# Design review: an antibody Fv against a PqqD family protein

The target is a PqqD family protein from Eubacteriales: MKANKDFILREIAGESILLPVGGTAQKMSGLIDLNESGTLLWKRLQEECTERELVEVLLQEYDVDEATAKADVEKFIVRMRENGLIIG

The starting Fv, numbered sequentially along each chain: VH: QVQLQQSGPRLVRPSQTLSLTCAISGDSVTNTDSAWSWIRQSPSRGLEWLGRTYYSSSWYNYYAVSVKSRITVNPDTSRNQFTLQLNSVTPEDTALYYCARETHPSMIGYVFDYWGQGTLVTVSS VL: QSALTQPASVSGSPGQSITISCTGTSSDIGLPFFVSWYQQHPDKAPKVLLYDIDERASGVSSRFSGSKSGNTASLTISGLQAEDQADYHCSSRPSSHSWVFGGGTKLTVL

Backbone model:
């Protein structure tokens, strides 16, 4: 899986925001905010990766147990796919 | 446990400035994972978000379009509190005012998870 | 006028299920991920029930559930109890500097 290239990450007034670009920008407004951990996952998704690799990103950066990291990543992937932000 | 305690006058005359204070305990006004908002409630408009302040390397403020020309929200780091100032009030500004913490309980979600007790402000001569 | 439309009132009997709708434009509620729901008892501040459409806040009963389809979000309360009698507010975040609320729904438990 990887991030949809029609969305770019921008920091606006201290908030990390996904903005649609090109033809997608004509169709919708940028309304997708990421917290710190969501931003880290989005940055990893710039290259092809697996769900397990996303879990490892959280385990490396935070003092979090594997069950919690896995649950958070699964929810993130579901929401991102529902909105067309992840391909594959 | 996070608690928000409001203070300020309950009666304000038309054309004056409404000023309220929200004291924070159990968190810091400089916590980069949180934002600090004012919300008001009236029978005719329901809940209405007014504005926010938060810290992320700098202070950032955002205000609702409906009040943007009259509102200021200021942090006070020394007292761990934030304030609302609403200038040039009219009777339409009569409402129950809340302060609230805005947080990210998930990677992409926002919520107002802690609210102050509310302050009923009447604008009347 | 509220950006999000809720029914002004809903009623139900103890043990029944009820659903409260929250509808807006594509930009106000359809595209944003963030639908949250707040319960407000008389003379109390709102209390968060749900965030992220369907995630329960800490300590919230599994009787409260949420969903969103298209431009409509829904709060469902199953096994209705007298203590559920309150006002219910939906909220969305259409941009990084804009929060919108529904007009509120008064739930009466008969």
């Amino acid at each position: 899986m990887k991030a949809n290239k029609d969305f770019i990450l921008r920091e606006i007034a201290g908030e990390s925001i996904l903005l649609p670009v090109g033809g997608t920008a004509q169709k919708m407004s940028g309304l997708i905010d990421l917290n710190e951990s969501g931003t880290l996952l989005w940055k990893r998704l710039q290259e092809e990766c697996t769900e397990r690799e996303l879990v490892e990103v959280l385990l490396q950066e935070y003092d979090v147990d594997e069950a919690t990291a896995k649950a958070d990543v699964e929810k993130f992937i579901v929401r991102m796919r529902e909105n067309g932000l992840i391909i594959g | 446990q996070v608690q928000l305690q409001q203070s300020g006058p309950r009666l304000v005359r038309p054309s004056q400035t409404l000023s309220l204070t929200c004291a924070i305990s159990g968190d810091s006004v400089t916590n980069t994972d949180s934002a600090w908002s004012w919300i008001r409630q009236s029978p005719s408009r329901g809940l209405e978000w007014l504005g926010r302040t938060y810290y992320s390397s700098s202070w950032y403020n955002y205000y609702a379009v409906s009040v943007k020309s009259r509102i200021t929200v200021n942090p006070d780091t020394s007292r761990n509190q934030f304030t609302l100032q609403l200038n040039s009030v009219t009777p339409e500004d009569t409402a129950l005012y809340y302060c609230a913490r805005e947080t990210h309980p998930s990677m992409i979600g926002y919520v107002f998870d802690y609210w102050g007790q509310g302050t009923l402000v009447t604008v009347s001569s | 006028q509220s950006a999000l439309t809720q029914p002004a009132s809903v009623s139900g009997s103890p043990g029944q299920s009820i659903t409260i709708s929250c509808t807006g434009t594509s930009s106000d509620i359809g595209l944003p991920f963030f639908v949250s729901w707040y319960q407000q008892h008389p003379d109390k501040a709102p209390k968060v029930l749900l965030y992220d459409i369907d995630e329960r806040a800490s300590g919230v009963s599994s009787r409260f559930s949420g969903s969103k389809s298209g431009n409509t979000a829904s709060l469902t309360i199953s096994g209705l109890q007298a203590e559920d009698q309150a006002d219910y507010h939906c909220s969305s975040r259409p941009s990084s500097h804009s929060w919108v609320f529904g007009g509120g729904t008064k739930l009466t438990v008969l």

All structures and binding changes here are predicted by a computational model, not measured.

## 1. Heavy H104Y+S106G, light F33I+W99Y

The starting design has no reliable placement on the target, so its contacts are unknown. This variant alters His104 and Ser106 in CDR-H3 and shrinks an aromatic residue in each of CDR-L1 and CDR-L3. It is a poorer predicted binder, and the start remains the incumbent. Its own placement is also uncertain, so no contact explains the loss.

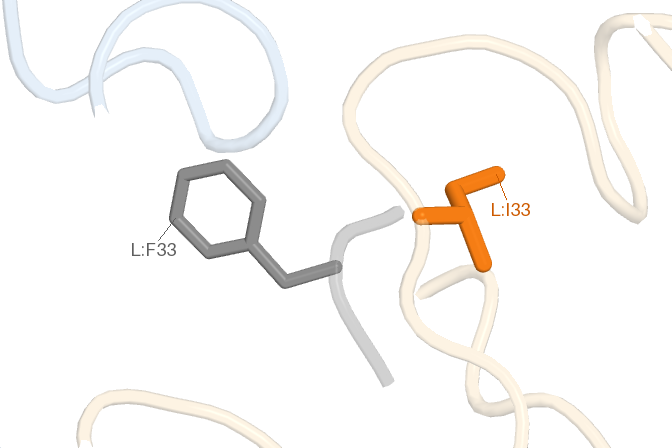
Light F33I, with the old binder laid onto the new pose and no target residue near enough to draw; close-ups show old side chains in gray, new ones in orange and target residues in blue. These views use one predicted model apiece and draw its polar contacts as dashes; some don't hold up in repeat predictions, and the text doesn't count them.

## 2. Heavy R52H+M107T, light E55A+S95L

These substitutions replace a charged residue in each chain, shorten heavy Met107 and make light Ser95 hydrophobic. Together they are predicted to weaken binding. No dependable interface emerges to show why.

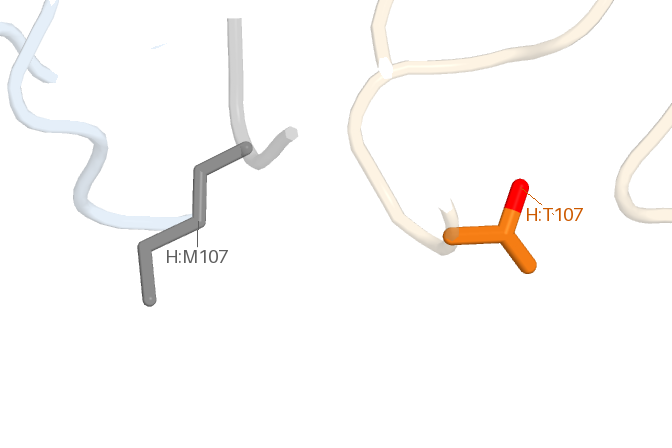
Heavy M107T, with the old binder overlaid on the new pose and no target residue in range.

## 3. Heavy I108F, light P32L+F34Y+R93Q

Heavy Ile108 becomes aromatic, while the light chain loses a proline and a positive charge and gains a hydroxyl at position 34. The result is a poorer predicted binder. Its orientation is unresolved, and no individual substitution can be blamed.

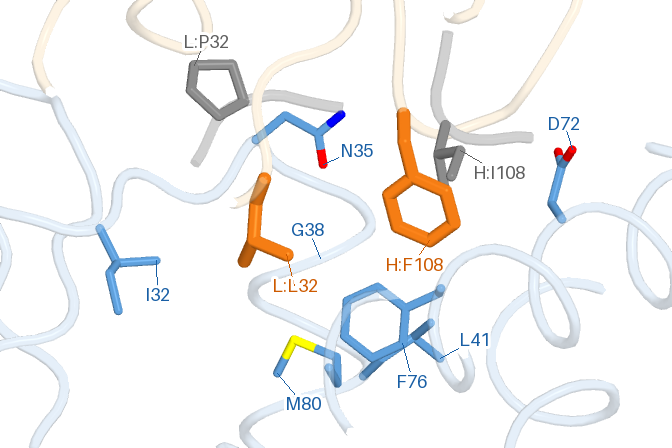
Heavy I108F and light P32L, overlaid on the new pose near target Ile32, Asn35, Phe76 and Met80.

## 4. Heavy Y54F+S56I, light P32D+F33R

CDR-H2 gives up the hydroxyls of Tyr54 and Ser56, and CDR-L1 takes neighbouring opposite charges in place of nonpolar residues. Predicted binding weakens, with no settled pose to interpret.

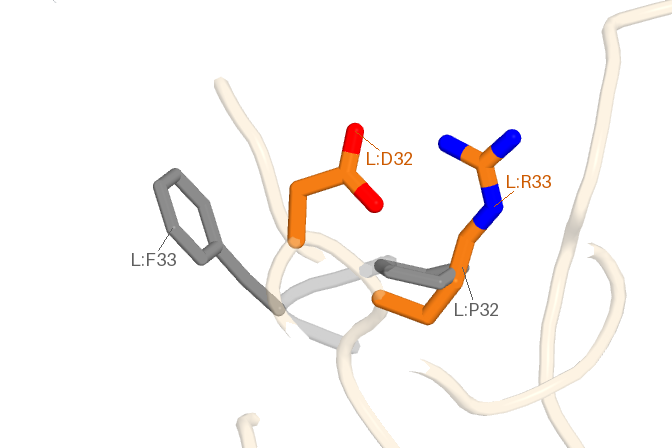
Light P32D+F33R, overlaid on the new pose with no target residue close enough to show.

## 5. Heavy Y60K+S106N+Y110F, light F33Y

Heavy Tyr60 becomes positive, Ser106 becomes an amide and Tyr110 loses its hydroxyl, while light Phe33 gains one. This variant is a poorer predicted binder than the incumbent. Its contacts are too uncertain to suggest a cause.

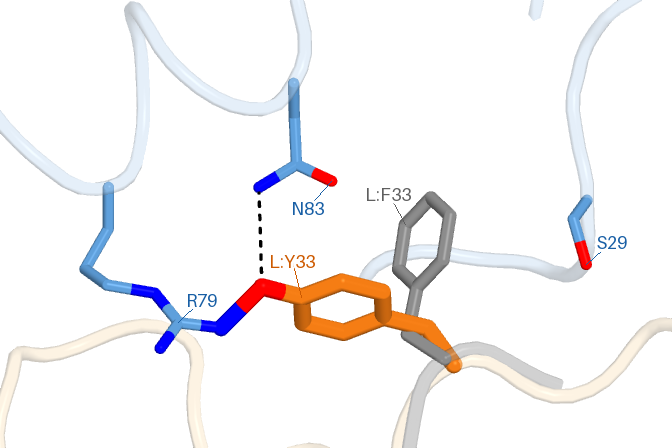
Light F33Y, overlaid on the new pose beside target Ser29, Arg79 and Asn83.

## 6. Heavy Y60L, light L31I+E55Y+S95G

Heavy Tyr60 turns aliphatic. In the light chain, Leu31 changes its branching, Glu55 trades charge for a ring and Ser95 loses its side chain. The set is predicted to weaken binding and leaves the docking ambiguous.

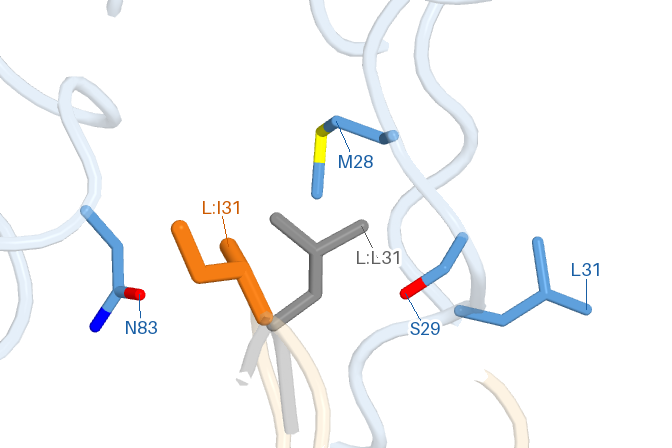
Light L31I with target Met28, Ser29, Leu31 and Asn83.

## 7. Heavy Y54N+M107S, light S27M+L31Y

Small polar residues replace heavy Tyr54 and Met107, while CDR-L1 grows bulkier. A poorer predicted binder results, again without a trustworthy interface to explain it.

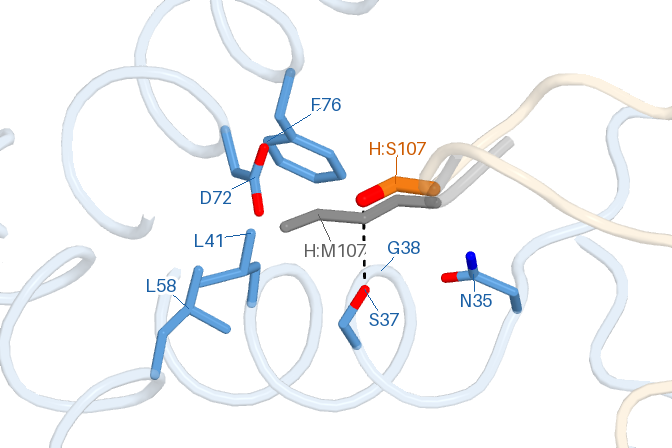
Heavy M107S among target Asn35, Ser37, Gly38, Leu41, Leu58, Asp72 and Phe76.

## 8. Heavy M107F

A rigid ring replaces the flexible side chain of heavy Met107. On its own, this substitution is predicted to weaken binding. The comparison favors methionine in this background, though neither pose is firm enough to supply a structural reason.

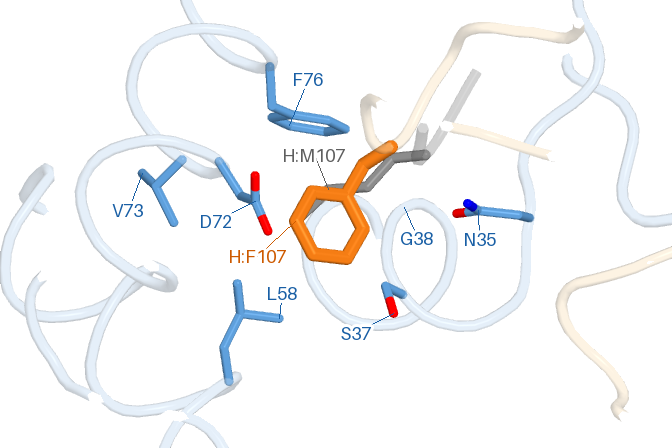
Heavy M107F with target Asn35, Ser37, Gly38, Leu58, Asp72, Val73 and Phe76.

## 9. Heavy R52G+Y54F, light F34L+I53G

Heavy Arg52 and light Ile53 are cut back to glycine, heavy Tyr54 loses its hydroxyl and light Phe34 its ring. The variant is a poorer predicted binder, so the starting design stays. The glycines may loosen their loops, but the uncertain pose cannot confirm this.

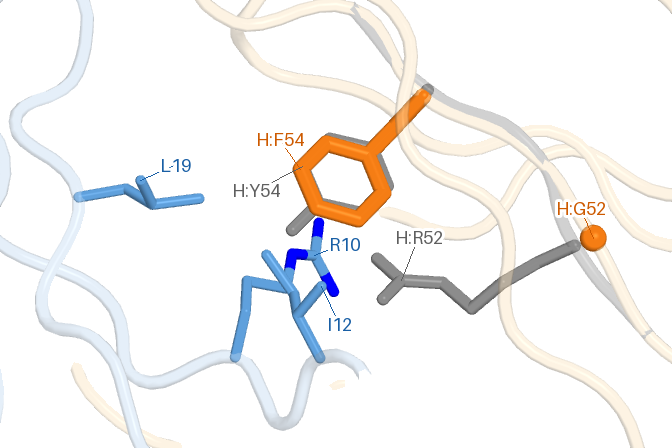
Heavy R52G+Y54F, overlaid on the new pose near target Arg10, Ile12 and Leu19.

## 10. Heavy M107F+I108F+Y110K, light P94S

CDR-H3 takes adjacent phenylalanines in place of Met107 and Ile108 and a positive charge in place of Tyr110, while CDR-L3 loses Pro94. This is a far better predicted binder and becomes the incumbent.

A defined interface now appears. Heavy Phe107 sits in a pocket of target Ser37, Gly38, Leu41, Leu58, Asp72 and Phe76, its backbone hydrogen-bonded to that of target Asn35. Heavy Phe108 covers hydrophobic target Ile32, Leu34, Phe76 and Met80. Heavy Lys110 forms salt bridges with target Glu15 and Asp33, while light Ser94 makes no lasting contact.

Hydrophobic burial beside complementary charge probably explains the gain. The credit belongs to the combination: M107F lost ground alone, and I108F was part of the poorer variant 3.

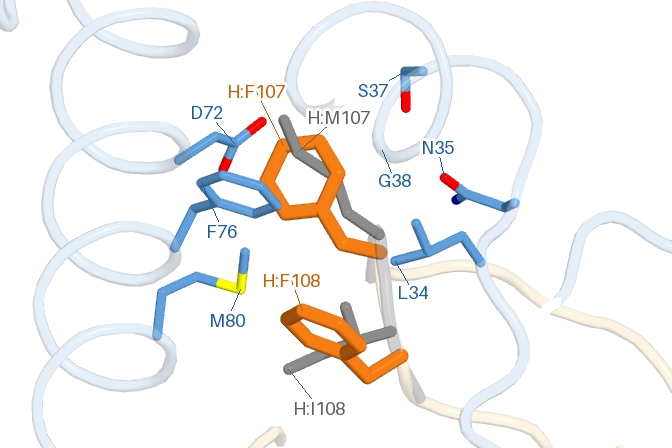
Heavy M107F+I108F with target Leu34, Asn35, Ser37, Gly38, Asp72, Phe76 and Met80.

## 11. Light L31Y+D52K+D54E+H97W

In the incumbent, light Leu31 rests on target Gly30. Light Asp52 makes a salt bridge and a backbone hydrogen bond with target Arg79, and light Asp54 pairs with target Lys75 and Arg79. Light His97 lies against target Ile17 and hydrogen-bonds to target Asp33. Replacing all four is predicted to weaken binding greatly.

Light Lys52 now puts a positive charge beside target Arg79, and light Glu54 holds no stable contact. Light Tyr31 spreads over target Ser29, Gly30 and Leu31, while light Trp97 meets target Glu15, Ile17 and Leu31 but gives up the Asp33 bond. Heavy Tyr54 and His104 also lose hydrogen bonds. Repulsion and lost polar pairing plausibly outweigh the added aromatic packing.

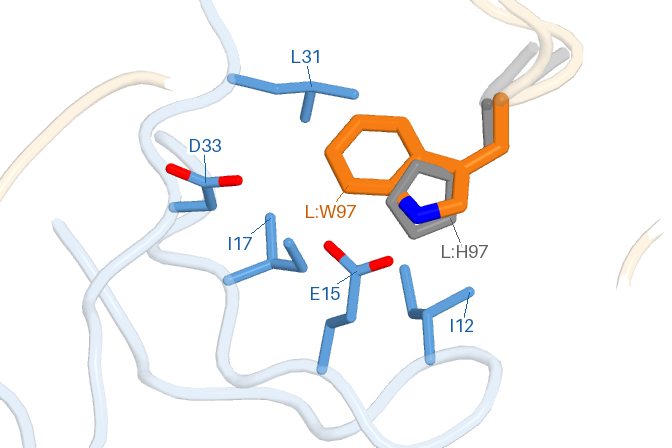
Light H97W, overlaid on the new pose with target Ile12, Glu15, Ile17, Leu31 and Asp33.

## 12. Heavy H104F, light F34Y+D54Q+H97N

Heavy His104 lies along target Asp33, Leu34 and Asn35, with a backbone hydrogen bond to the last. Light Phe34 touches target Asp33, and light Asp54 and His97 hold the incumbent's contacts described above. The substitutions are predicted to strengthen binding, and all are carried forward.

Heavy Phe104 keeps the packing without the hydrogen bond. Light Tyr34 hydrogen-bonds to both the side chain and backbone of target Asp33, and heavy Gly109 gains a backbone-to-backbone bond there. Heavy Phe108 trades target Ile32 and Leu34 for Arg79, while light Gln54 and Asn97 disengage. Better bonding around target Asp33 may more than repay the lost salt bridges, although no substitution is isolated and F34Y also appeared in variant 3.

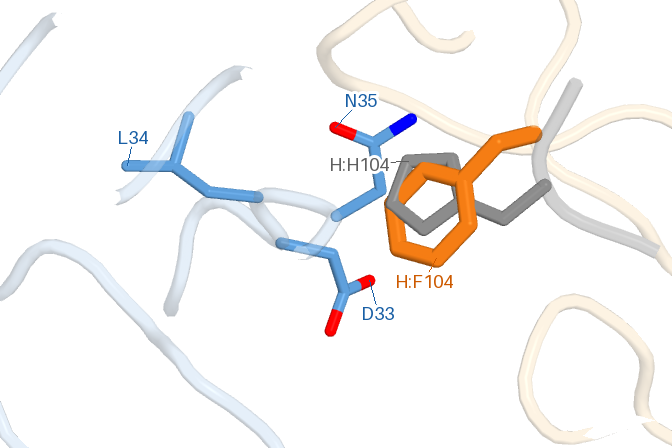
Heavy H104F beside target Asp33, Leu34 and Asn35.

## 13. Light P32L

Light Pro32 nestles against target Met28, Ile32 and Asn83. Leucine here gives a poorer predicted binder. It reaches the same residues, but heavy Gly109 loses its bond to target Asp33, heavy Phe107 leaves target Leu58 and light Leu31 leaves target Met28. Proline may therefore hold a loop shape that seats the wider interface.

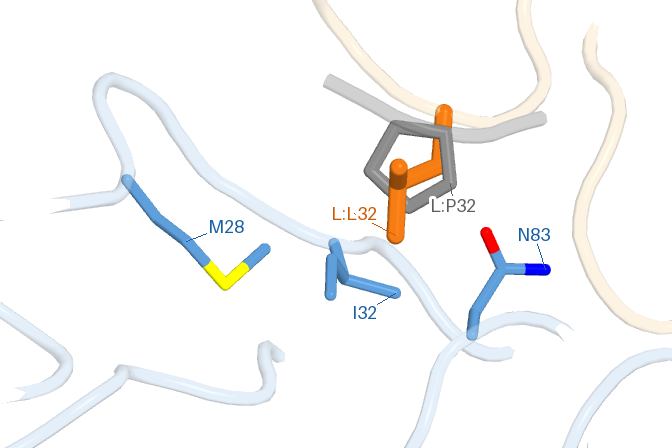
Light P32L with target Met28, Ile32 and Asn83.

## 14. Heavy F107M

Heavy Phe107 occupies the pocket around target Leu41, Leu58 and Phe76. Restoring methionine yields a better predicted binder, which becomes the incumbent.

Heavy Met107 keeps the same pocket contacts and the backbone bond to target Asn35. Elsewhere, light Tyr34 adds a hydrogen bond to the backbone of target Leu31, heavy Lys110 settles against target Asp33, and light Glu55 against target Lys75. The flexible side chain probably fits more easily and lets its neighbours close in, consistent with the preference in variant 8.

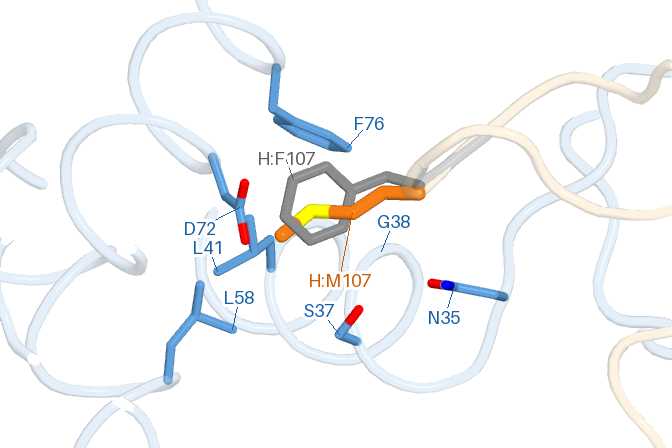
Heavy F107M among target Asn35, Ser37, Gly38, Leu41, Leu58, Asp72 and Phe76.

## 15. Light P32A

In this incumbent, light Pro32 leans on target Asn83. Trimming it to alanine is predicted to weaken binding sharply. Alanine only grazes target Arg79 and Asn83, and a new salt bridge from light Arg93 to target Glu15 does not compensate. Losing the ring probably costs both packing and backbone restraint.

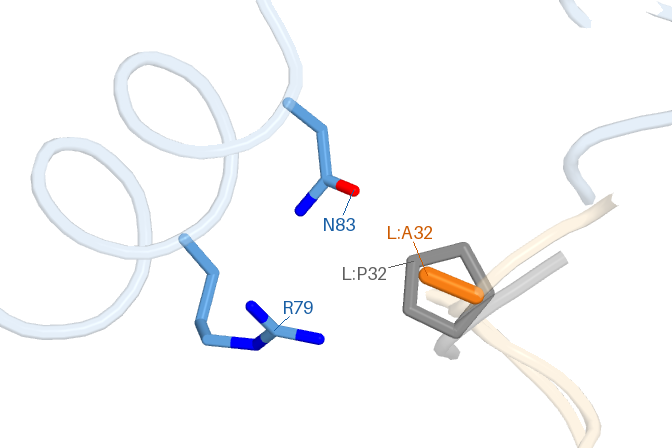
Light P32A with target Arg79 and Asn83.

## 16. Light P32E

The same proline, in contact with target Asn83, becomes glutamate. This is a far poorer predicted binder. Light Glu32 merely brushes target Arg79 and Asn83, forming no salt bridge. Light Arg93 and Asn97 gain contacts, but light Leu31 loses target Met28. Since small, hydrophobic and acidic replacements all fall short, proline's geometry is likely what matters.

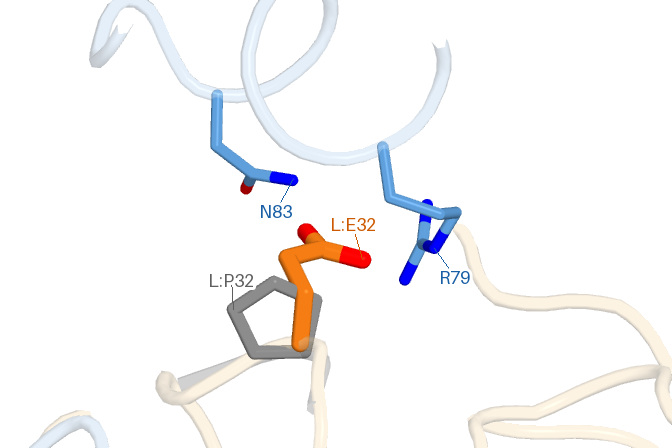
Light P32E with target Arg79 and Asn83.

## What the target wants from a binder

Variant 14 is the best overall and a far better predicted binder than the start. It carries heavy H104F+I108F+Y110K and light F34Y+D54Q+P94S+H97N.

Its sequence: VH: QVQLQQSGPRLVRPSQTLSLTCAISGDSVTNTDSAWSWIRQSPSRGLEWLGRTYYSSSWYNYYAVSVKSRITVNPDTSRNQFTLQLNSVTPEDTALYYCARETFPSMFGKVFDYWGQGTLVTVSS VL: QSALTQPASVSGSPGQSITISCTGTSSDIGLPFYVSWYQQHPDKAPKVLLYDIQERASGVSSRFSGSKSGNTASLTISGLQAEDQADYHCSSRSSSNSWVFGGGTKLTVL

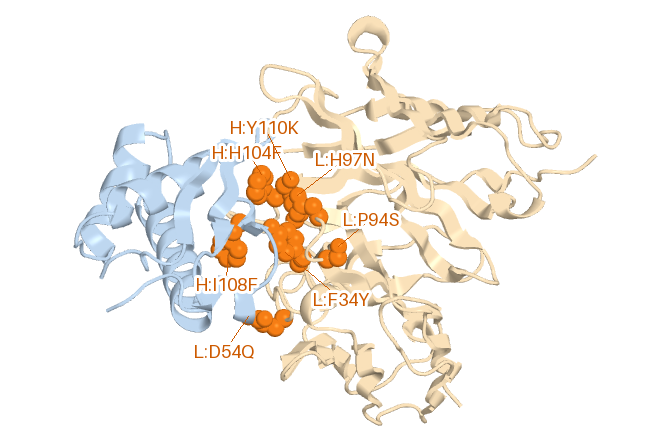
The whole final complex, with the target in pale blue, the binder in pale orange and side chains that differ from the start as orange spheres.

The predictions favor a hydrophobic CDR-H3 tip: flexible heavy Met107 in the pocket at target Leu41, Leu58 and Phe76, and aromatic heavy Phe108 against target Phe76, Arg79 and Met80. Around target Asp33 they favor packing from heavy Phe104 and hydrogen bonds from light Tyr34 and the backbone of heavy Gly109. Rigid light Pro32 meets target Asn83, flanked by nonpolar light Leu31 and Phe33, while heavy Tyr54, Ser56 and Tyr60 engage target Ala13 to Glu15.

The favored charges are complementary. Heavy Lys110 and light Arg93 pair with target Glu15 and Asp33, respectively, and light Asp52 and Glu55 with target Arg79 and Lys75.

Only the preferences for heavy Met107 and light Pro32 rest on single substitutions; the others come from combinations and modelled contacts. The predictions argue against phenylalanine at heavy 107, against replacing light Pro32 and, more tentatively, against a positive charge facing target Arg79.